# A Helical Minibinder Against an Invasion-Associated Protein

A tryptophan in a glycine-rich loop marked the binding site on this target, an invasion-associated protein from the Terrabacteria group. Nearby lay a tyrosine, a phenylalanine, a valine and stretches of accessible backbone. The structures were modeled, so every effect on binding described here is a prediction rather than a measurement.

Target sequence: MGINLGGPAASAPSAATTGASRIPRANARQAVEYVIRRAGSQMGVPYSWGGGSLQGPSKGVDSGANTVGFDCSGLVRYAFAGVGVLIPRFSGDQYNAGRHVPPAEAKRGDLIFYGPGGGQHVTLYLGNGQMLEASGSAGKVTVSPVRKAGMTPFVTRIIEY

Starting binder, 72 residues: QLSEKYFKKFFKKYPEYGNSQDYKIFVFLRKRLIKRAKNFSEEEQEEAFKAMIEMWEEGVEPKEILKFIEEV

Computed backbone of the complex, before any changes:
Amino acid sequence: MGINLGGPAASAPSAATTGASRIPRANARQAVEYVIRRAGSQMGVPYSWGGGSLQGPSKGVDSGANTVGFDCSGLVRYAFAGVGVLIPRFSGDQYNAGRHVPPAEAKRGDLIFYGPGGGQHVTLYLGNGQMLEASGSAGKVTVSPVRKAGMTPFVTRIIEY
Amino acid sequence: QLSEKYFKKFFKKYPEYGNSQDYKIFVFLRKRLIKRAKNFSEEEQEEAFKAMIEMWEEGVEPKEILKFIEEV
């Protein structure tokens, strides 16, 4: 059985990040850039509620049952899997799956979260005020200016570099 | 009901889940399990909901959790 799950009162959840410590520091910047490239390769792929696998876009559930694509947390999980890093499936758990960093110190590859406990939405920071996301409102994987409204107090750094 | 018991237990672990996307996916899966398990014994319902929660906590894809639900 799992222990107490993530969210705002996080303890070590059963869906914790694995594999990040196996990346040599000399390779970490390259790993982060590969994560960004892997997510970017999915530009234009439809948003799918509950969609996304470690191997690529997939059918979601309910409203996404007939759409091969990603939801927000599925996209970033797919991207990190490309470098052997497994992060939790759901955005609220992803918020607590790495080091919390002030937004002013965010850098390429950090995860930006929205809503209480990060449970509403997650994006991949590209630097220079831009983020890559599977956007329900845009209906697809796209690049957007970083939105400040509703942002969590921290971004999350999965891979240290 | 047992399904409500596990829903409330889950919500207490994740008080900020509220109207989040994660919460909405969980609620969808719970509704499908309630429908599927309506004629199960109390013990069978408890085992099914525990299994769903464990799969959720381990990060199993929603589609695979749904497949489990449809096969109980």
């Amino acid at each position: 059985m799992g222990i107490n799950l993530g969210g705002p009162a996080a303890s070590a959840p059963s869906a914790a990040t694995t594999g990040a410590s196996r990346i040599p520091r000399a390779n970490a910047r390259q790993a982060v850039e590969y994560v960004i490239r892997r997510a970017g390769s999915q530009m234009g792929v439809p948003y799918s509620w509950g969609g996304g696998s470690l191997q690529g876009p997939s059918k979601g559930v309910d409203s996404g049952a007939n759409t091969v694509g990603f939801d927000c947390s599925g996209l970033v999980r797919y991207a990190f899997a490309g470098v052997g890093v497994l992060i939790p499936r759901f955005s609220g758990d992803q918020y607590n799956a790495g080091r919390h960093v002030p937004p002013a110190e965010a850098k390429r590859g950090d995860l930006i979260f929205y809503g209480p406990g990060g449970g509403q939405h997650v994006t991949l920071y590209l630097g220079n005020g831009q983020m890559l996301e599977a956007s329900g409102s845009a209906g697809k994987v796209t690049v957007s200016p970083v939105r400040k409204a509703g942002m969590t107090p921290f971004v999350t750094r999965i891979i240290e570099y | 009901q047992l399904s409500e018991k596990y829903f409330k237990k889950f919500f207490k672990k994740y008080p900020e889940y509220g109207n989040s996307q994660d919460y909405k996916i969980f609620v969808f899966l719970r509704k499908r399990l309630i429908k599927r398990a309506k004629n199960f014994s109390e013990e069978e319902q408890e085992e099914a909901f525990k299994a769903m929660i464990e799969m959720w906590e381990e990060g199993v894809e929603p589609k695979e959790i749904l497949k489990f639900i449809e096969e109980v």

The binder's second helix laid Gln21, Lys24, Ile25 and Phe28 against that tryptophan, target Trp49. Binder Asp22, Ile25, Trp56 and Pro62 surrounded target Phe90, while binder Phe28, Pro62 and Leu66 met target Val61. Each variant was compared with its parent sequence, the best design up to that point.

## Y17L

Predicted binding strength for Y17L was level with the parent sequence. In a binder loop, Tyr17 had only grazed target Phe90 and Asp93. Leucine instead brushed target Gly119, and the pose shifted. The aromatic ring apparently contributed little, and the mutation was not retained.

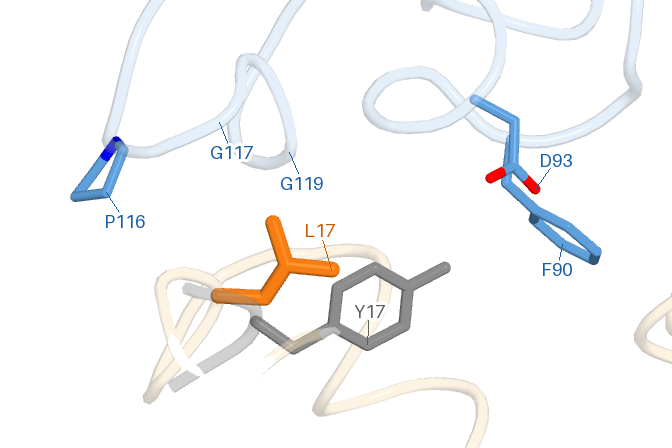
Y17L near target Phe90, Asp93 and Gly119, with the old side chain gray, the new one orange and target residues blue. Each close-up shows one of several predicted models, with close polar atoms joined by dashes; a bond that most other predictions lack is treated as absent in the text.

## Q21D+F28R

With Q21D+F28R, computed affinity worsened. Binder Gln21 had hydrogen-bonded to target Tyr47, rested against Trp49 and formed a backbone hydrogen bond with Gly119. Farther along the same helix, Phe28 had covered target Trp49, Val61 and Asp62. The variant could not be placed reliably. Putting charges against a largely nonpolar surface may have been costly, but neither mutation could be blamed individually.

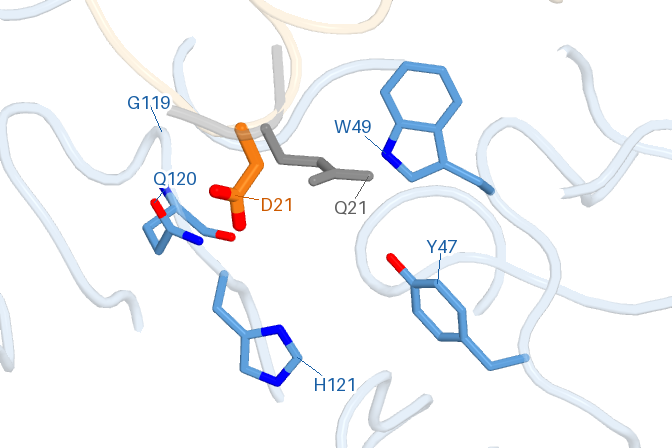
Q21D, laid onto the parent's pose, near target Tyr47, Trp49 and Gly119.

## Q21N+F28R

The Q21N+F28R mutant showed diminished binding in the prediction, again without a dependable pose. Asparagine kept glutamine's neutral amide on a shorter arm, so a negative charge at binder position 21 could not explain both losses. The shared arginine was a suspect, as was reduced reach toward target Tyr47. Both double mutants were set aside.

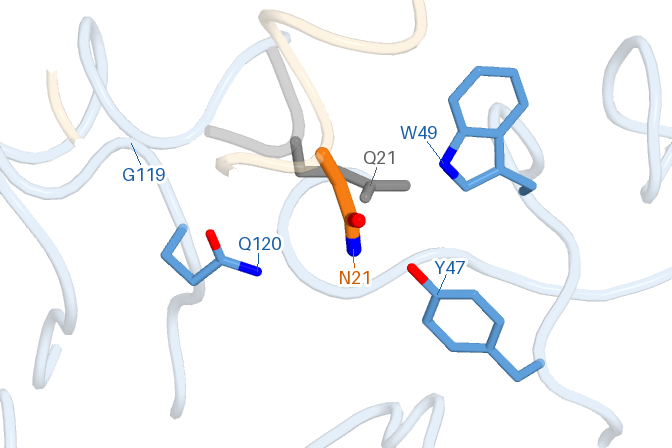
Q21N, laid onto the parent's pose, beside target Tyr47, Trp49, Gly119 and Gln120.

## F28Y

Were the binder to take on F28Y, no change in binding would be expected. Tyrosine covered target Trp49, Val61 and Asp62 just as phenylalanine had, and its hydroxyl found no new partner. Either aromatic ring seemed adequate, and Phe28 stayed.

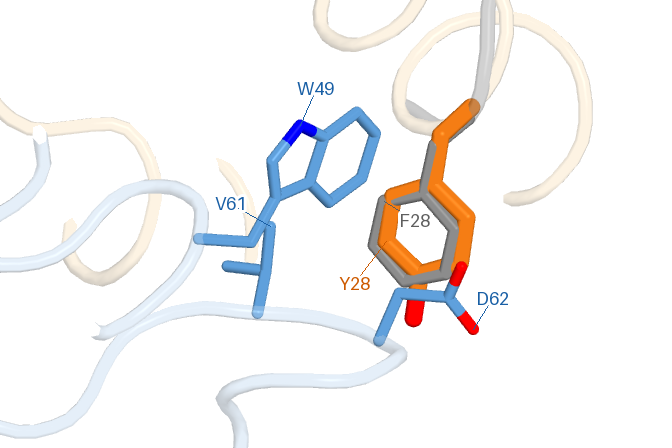
F28Y against target Trp49, Val61 and Asp62.

## E61L

In the E61L variant, the modeled interaction was weakened. Binder Glu61, in the loop before the fourth helix, had leaned on target Ser53; with leucine, the binder's placement became uncertain. Target Arg77 and Arg89 lay nearby, so an acid may have suited these surroundings better than a hydrocarbon. Glutamate was kept.

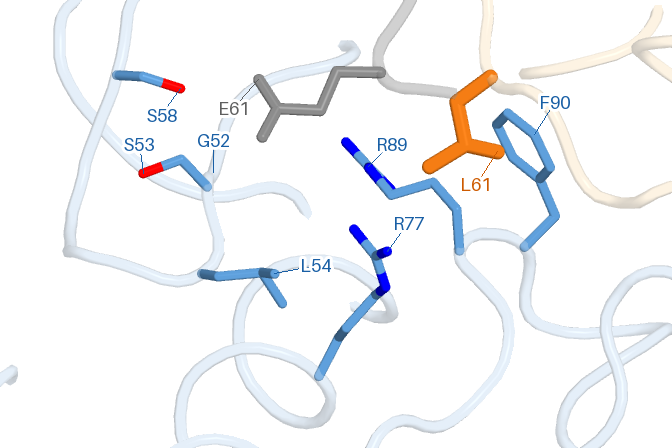
E61L, laid onto the parent's pose, near target Ser53, Arg77 and Arg89.

## V60P

Predicted binding for V60P was lower than for the parent sequence. Binder Val60 had made only glancing contact with target Arg89 and Phe90, yet the variant yielded no trustworthy pose. Proline restricts the backbone and removes an amide hydrogen, which may have distorted this loop. It was not adopted.

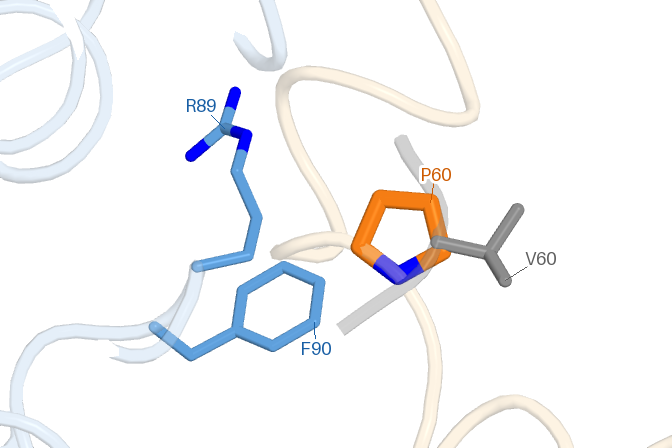
V60P, laid onto the parent's pose, beside target Arg89 and Phe90.

## D22T

D22T worsened the computed affinity. Early in the second helix, binder Asp22 had lain against target Phe90 and hydrogen-bonded to the backbone of Ser91 and Gly92. Threonine left the pose in doubt. A carboxylate is well suited to accepting bonds from neighboring backbone amides, an arrangement a lone hydroxyl probably could not reproduce. Asp22 remained.

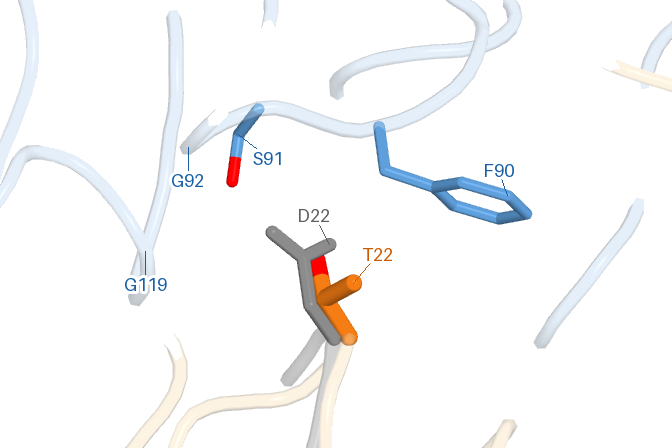
D22T near target Phe90, Ser91 and Gly92.

## Q21H

The Q21H mutant showed enhanced predicted binding. Histidine preserved glutamine's hydrogen bond to target Tyr47, its contact with Trp49 and its backbone bond to Gly119. It also reached target Asp71 and Gln120, adding a hydrogen bond to the latter that involved backbone, while binder Asp22 gained contact with Gly119. The flat imidazole ring plausibly filled more space without sacrificing polarity. This variant became the parent sequence.

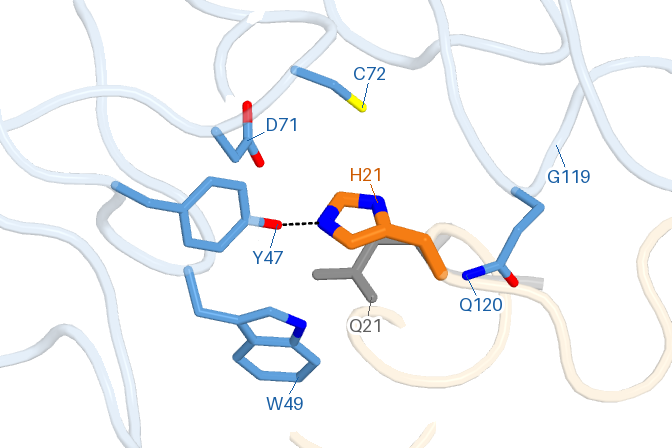
Q21H among target Tyr47, Trp49, Asp71, Gly119 and Gln120.

## W56D

Were the new parent to acquire W56D, the expected result would be a loss of binding. From the binder's third helix, Trp56 had pressed against target Phe90, which aspartate scarcely reached. A small, charged group was probably a poor substitute for the broad indole beside a phenyl ring. Trp56 was retained.

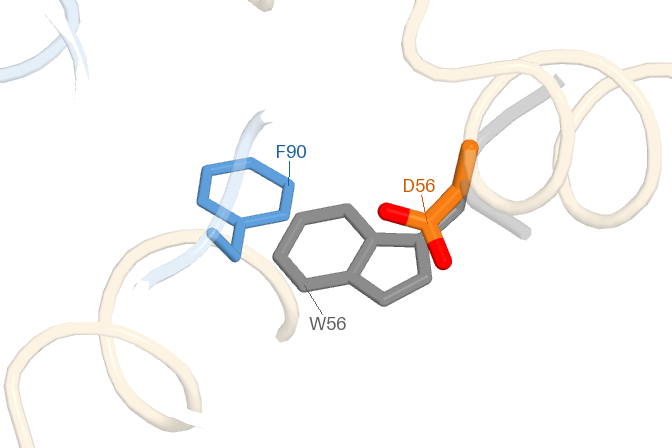
W56D beside target Phe90.

## L66F

In the L66F variant, the predicted interaction was weakened. Leucine and phenylalanine both met target Val61 from the binder's fourth helix, and binder Glu61 even gained a salt bridge with target Arg77. The contacts therefore did not explain the decline. Leu66 stayed.

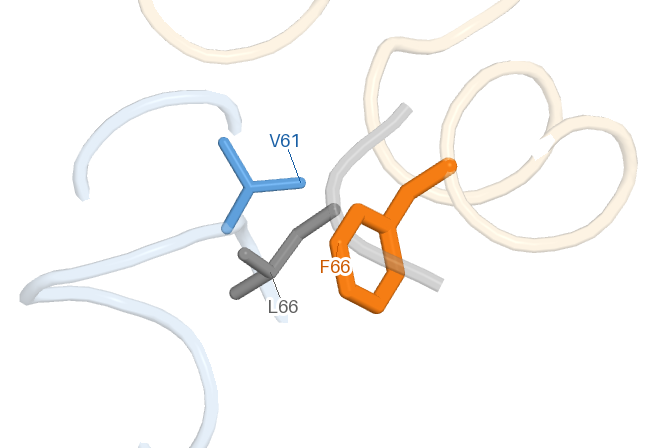
L66F against target Val61.

## S20T

Modeled binding strength for S20T was higher than for the parent sequence. Just before the second helix, binder Ser20 had touched target Gly119 and Gln120 and hydrogen-bonded to the Gly119 backbone. Threonine kept both neighbors and added target Pro116, although that hydrogen bond disappeared, as did the backbone bond between binder His21 and Gly119. Nonpolar contact from the extra methyl group may have outweighed these losses. Thr20 joined His21 in the parent sequence.

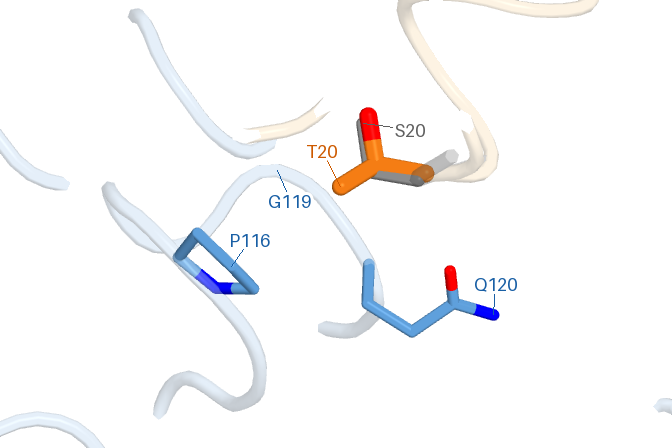
S20T beside target Pro116, Gly119 and Gln120.

## K13M+E57Y

With K13M+E57Y, computed affinity was maintained. Neither lysine nor methionine at position 13, in the binder's first helix, held a steady contact with the target. In the third helix, Glu57 had skimmed target Ser14 and Ala15, whereas tyrosine settled against Ser14. That peripheral contact brought no evident net benefit, and neither mutation was kept.

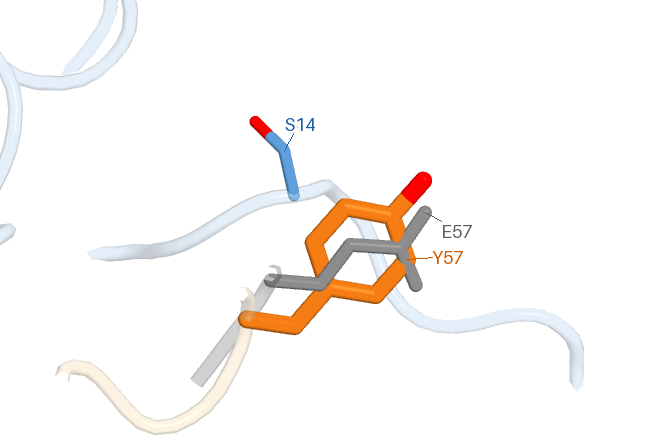
E57Y next to target Ser14.

## P62M

The P62M mutant showed diminished binding in the model. At the start of the fourth helix, binder Pro62 had nestled among target Gly50, Val61, Arg89 and Phe90. Methionine kept only Val61, and the pose shifted. Binder Asp22 gained contact with target Ser91, but binder Phe28 left Trp49 and binder Lys63 left target Lys59. The long side chain apparently fitted poorly where the compact ring had sat, and it was not carried forward.

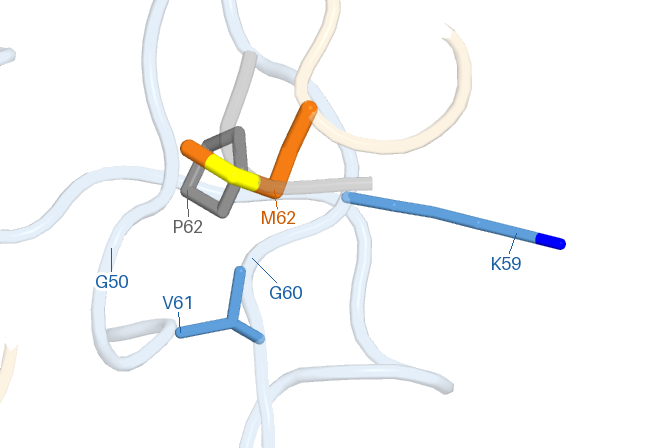
P62M, with the parent binder laid onto the new pose, near target Gly50, Lys59, Gly60 and Val61.

## P62I

Were the binder to take on P62I, a loss of binding would again be expected. Isoleucine retained all of proline's target neighbors. Binder Asp22 traded a hydrogen bond to target Ser91 for simple contact, and binder Glu57 gained a hydrogen bond involving backbone with target Ser14. Together, the methionine and isoleucine results suggested that proline's shape or rigidity mattered beyond its nonpolar character. Pro62 stayed.

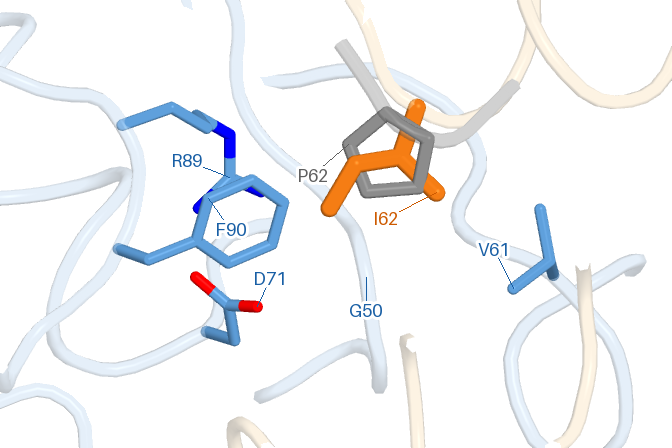
P62I among target Gly50, Val61, Arg89 and Phe90.

## G59S+V60A

In the G59S+V60A variant, the predicted interaction was strengthened. In the loop following the third helix, binder Gly59 had hydrogen-bonded through its backbone to target Arg77. Serine instead lay against target Pro88 and Arg89 and bonded to the Arg89 backbone. Ala60, like valine, only brushed target Arg89 and Phe90, and binder Lys63 lost contact with target Lys59. Serine's new contacts offered a plausible explanation, but the mutations were not tested separately. Both entered the parent sequence.

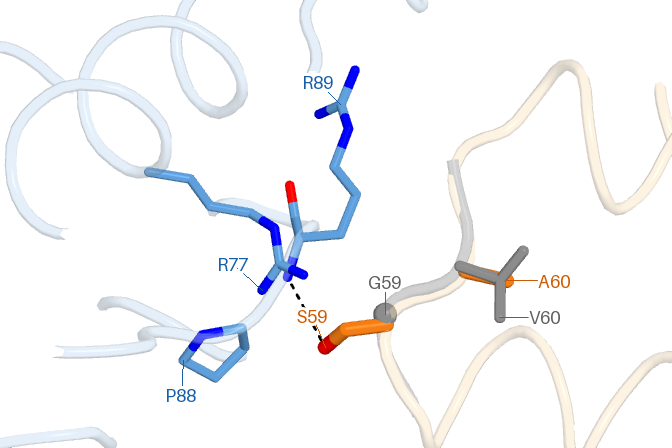
G59S+V60A near target Arg77, Pro88 and Arg89.

## E61D

Predicted binding for E61D was level with the parent sequence. The shorter acid exchanged binder Glu61's contact with target Ser53 for a salt bridge with target Arg89. Considered alongside E61L, this suggested that an acidic or polar group mattered more than its exact partner. Glu61 was retained.

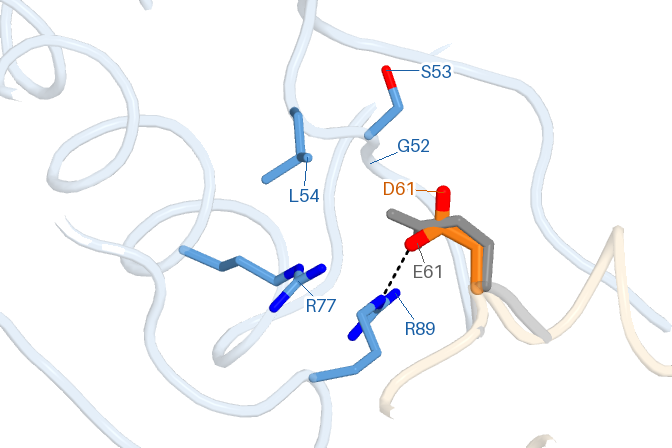
E61D near target Ser53, Arg77 and Arg89.

## The final design

The best design carried S20T+Q21H+G59S+V60A. It was predicted to bind far better than the starting binder, with a confidently modeled interface.

Final sequence: QLSEKYFKKFFKKYPEYGNTHDYKIFVFLRKRLIKRAKNFSEEEQEEAFKAMIEMWEESAEPKEILKFIEEV

In this complex, the backbone bond between binder His21 and target Gly119 was present again. Binder Lys13, previously without a steady partner, formed a salt bridge with target Asp93, to which binder Tyr14 also hydrogen-bonded.

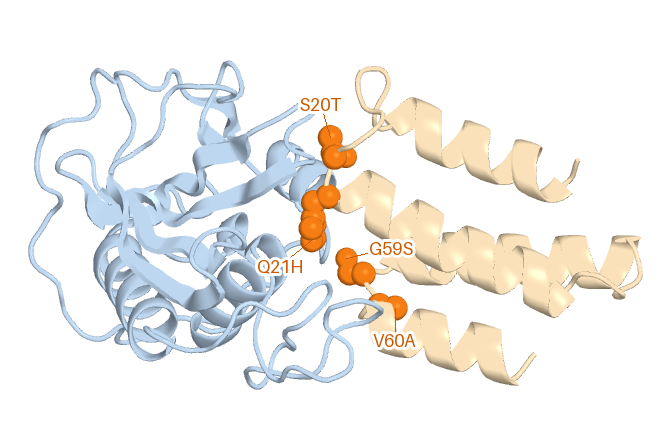
The final complex, with the target pale blue, the binder pale orange and side chains that differ from the start shown as orange spheres.

## What the target asked of a binder

The predictions favored nonpolar cover for target Trp49, Val61 and Phe90: phenylalanine or tyrosine at binder position 28, tryptophan at 56, proline at 62 and leucine at 66. Polar anchors completed the interface, with binder His21 bonding to target Tyr47 and binder Asp22 to the backbone of target Ser91 and Gly92. At the rim, the models preferred threonine at binder position 20, serine at 59 together with alanine at 60, and either acid at 61. The substitutions tried at 13, 17 and 57 made little difference.

The predictions argued against threonine at binder position 22, aspartate at 56, proline at 60, leucine at 61, methionine or isoleucine at 62, and phenylalanine at 66. They also disfavored pairing arginine at 28 with aspartate or asparagine at 21. The modeled gains came from modest mutations that extended contact with the target's loops while leaving the nonpolar center intact.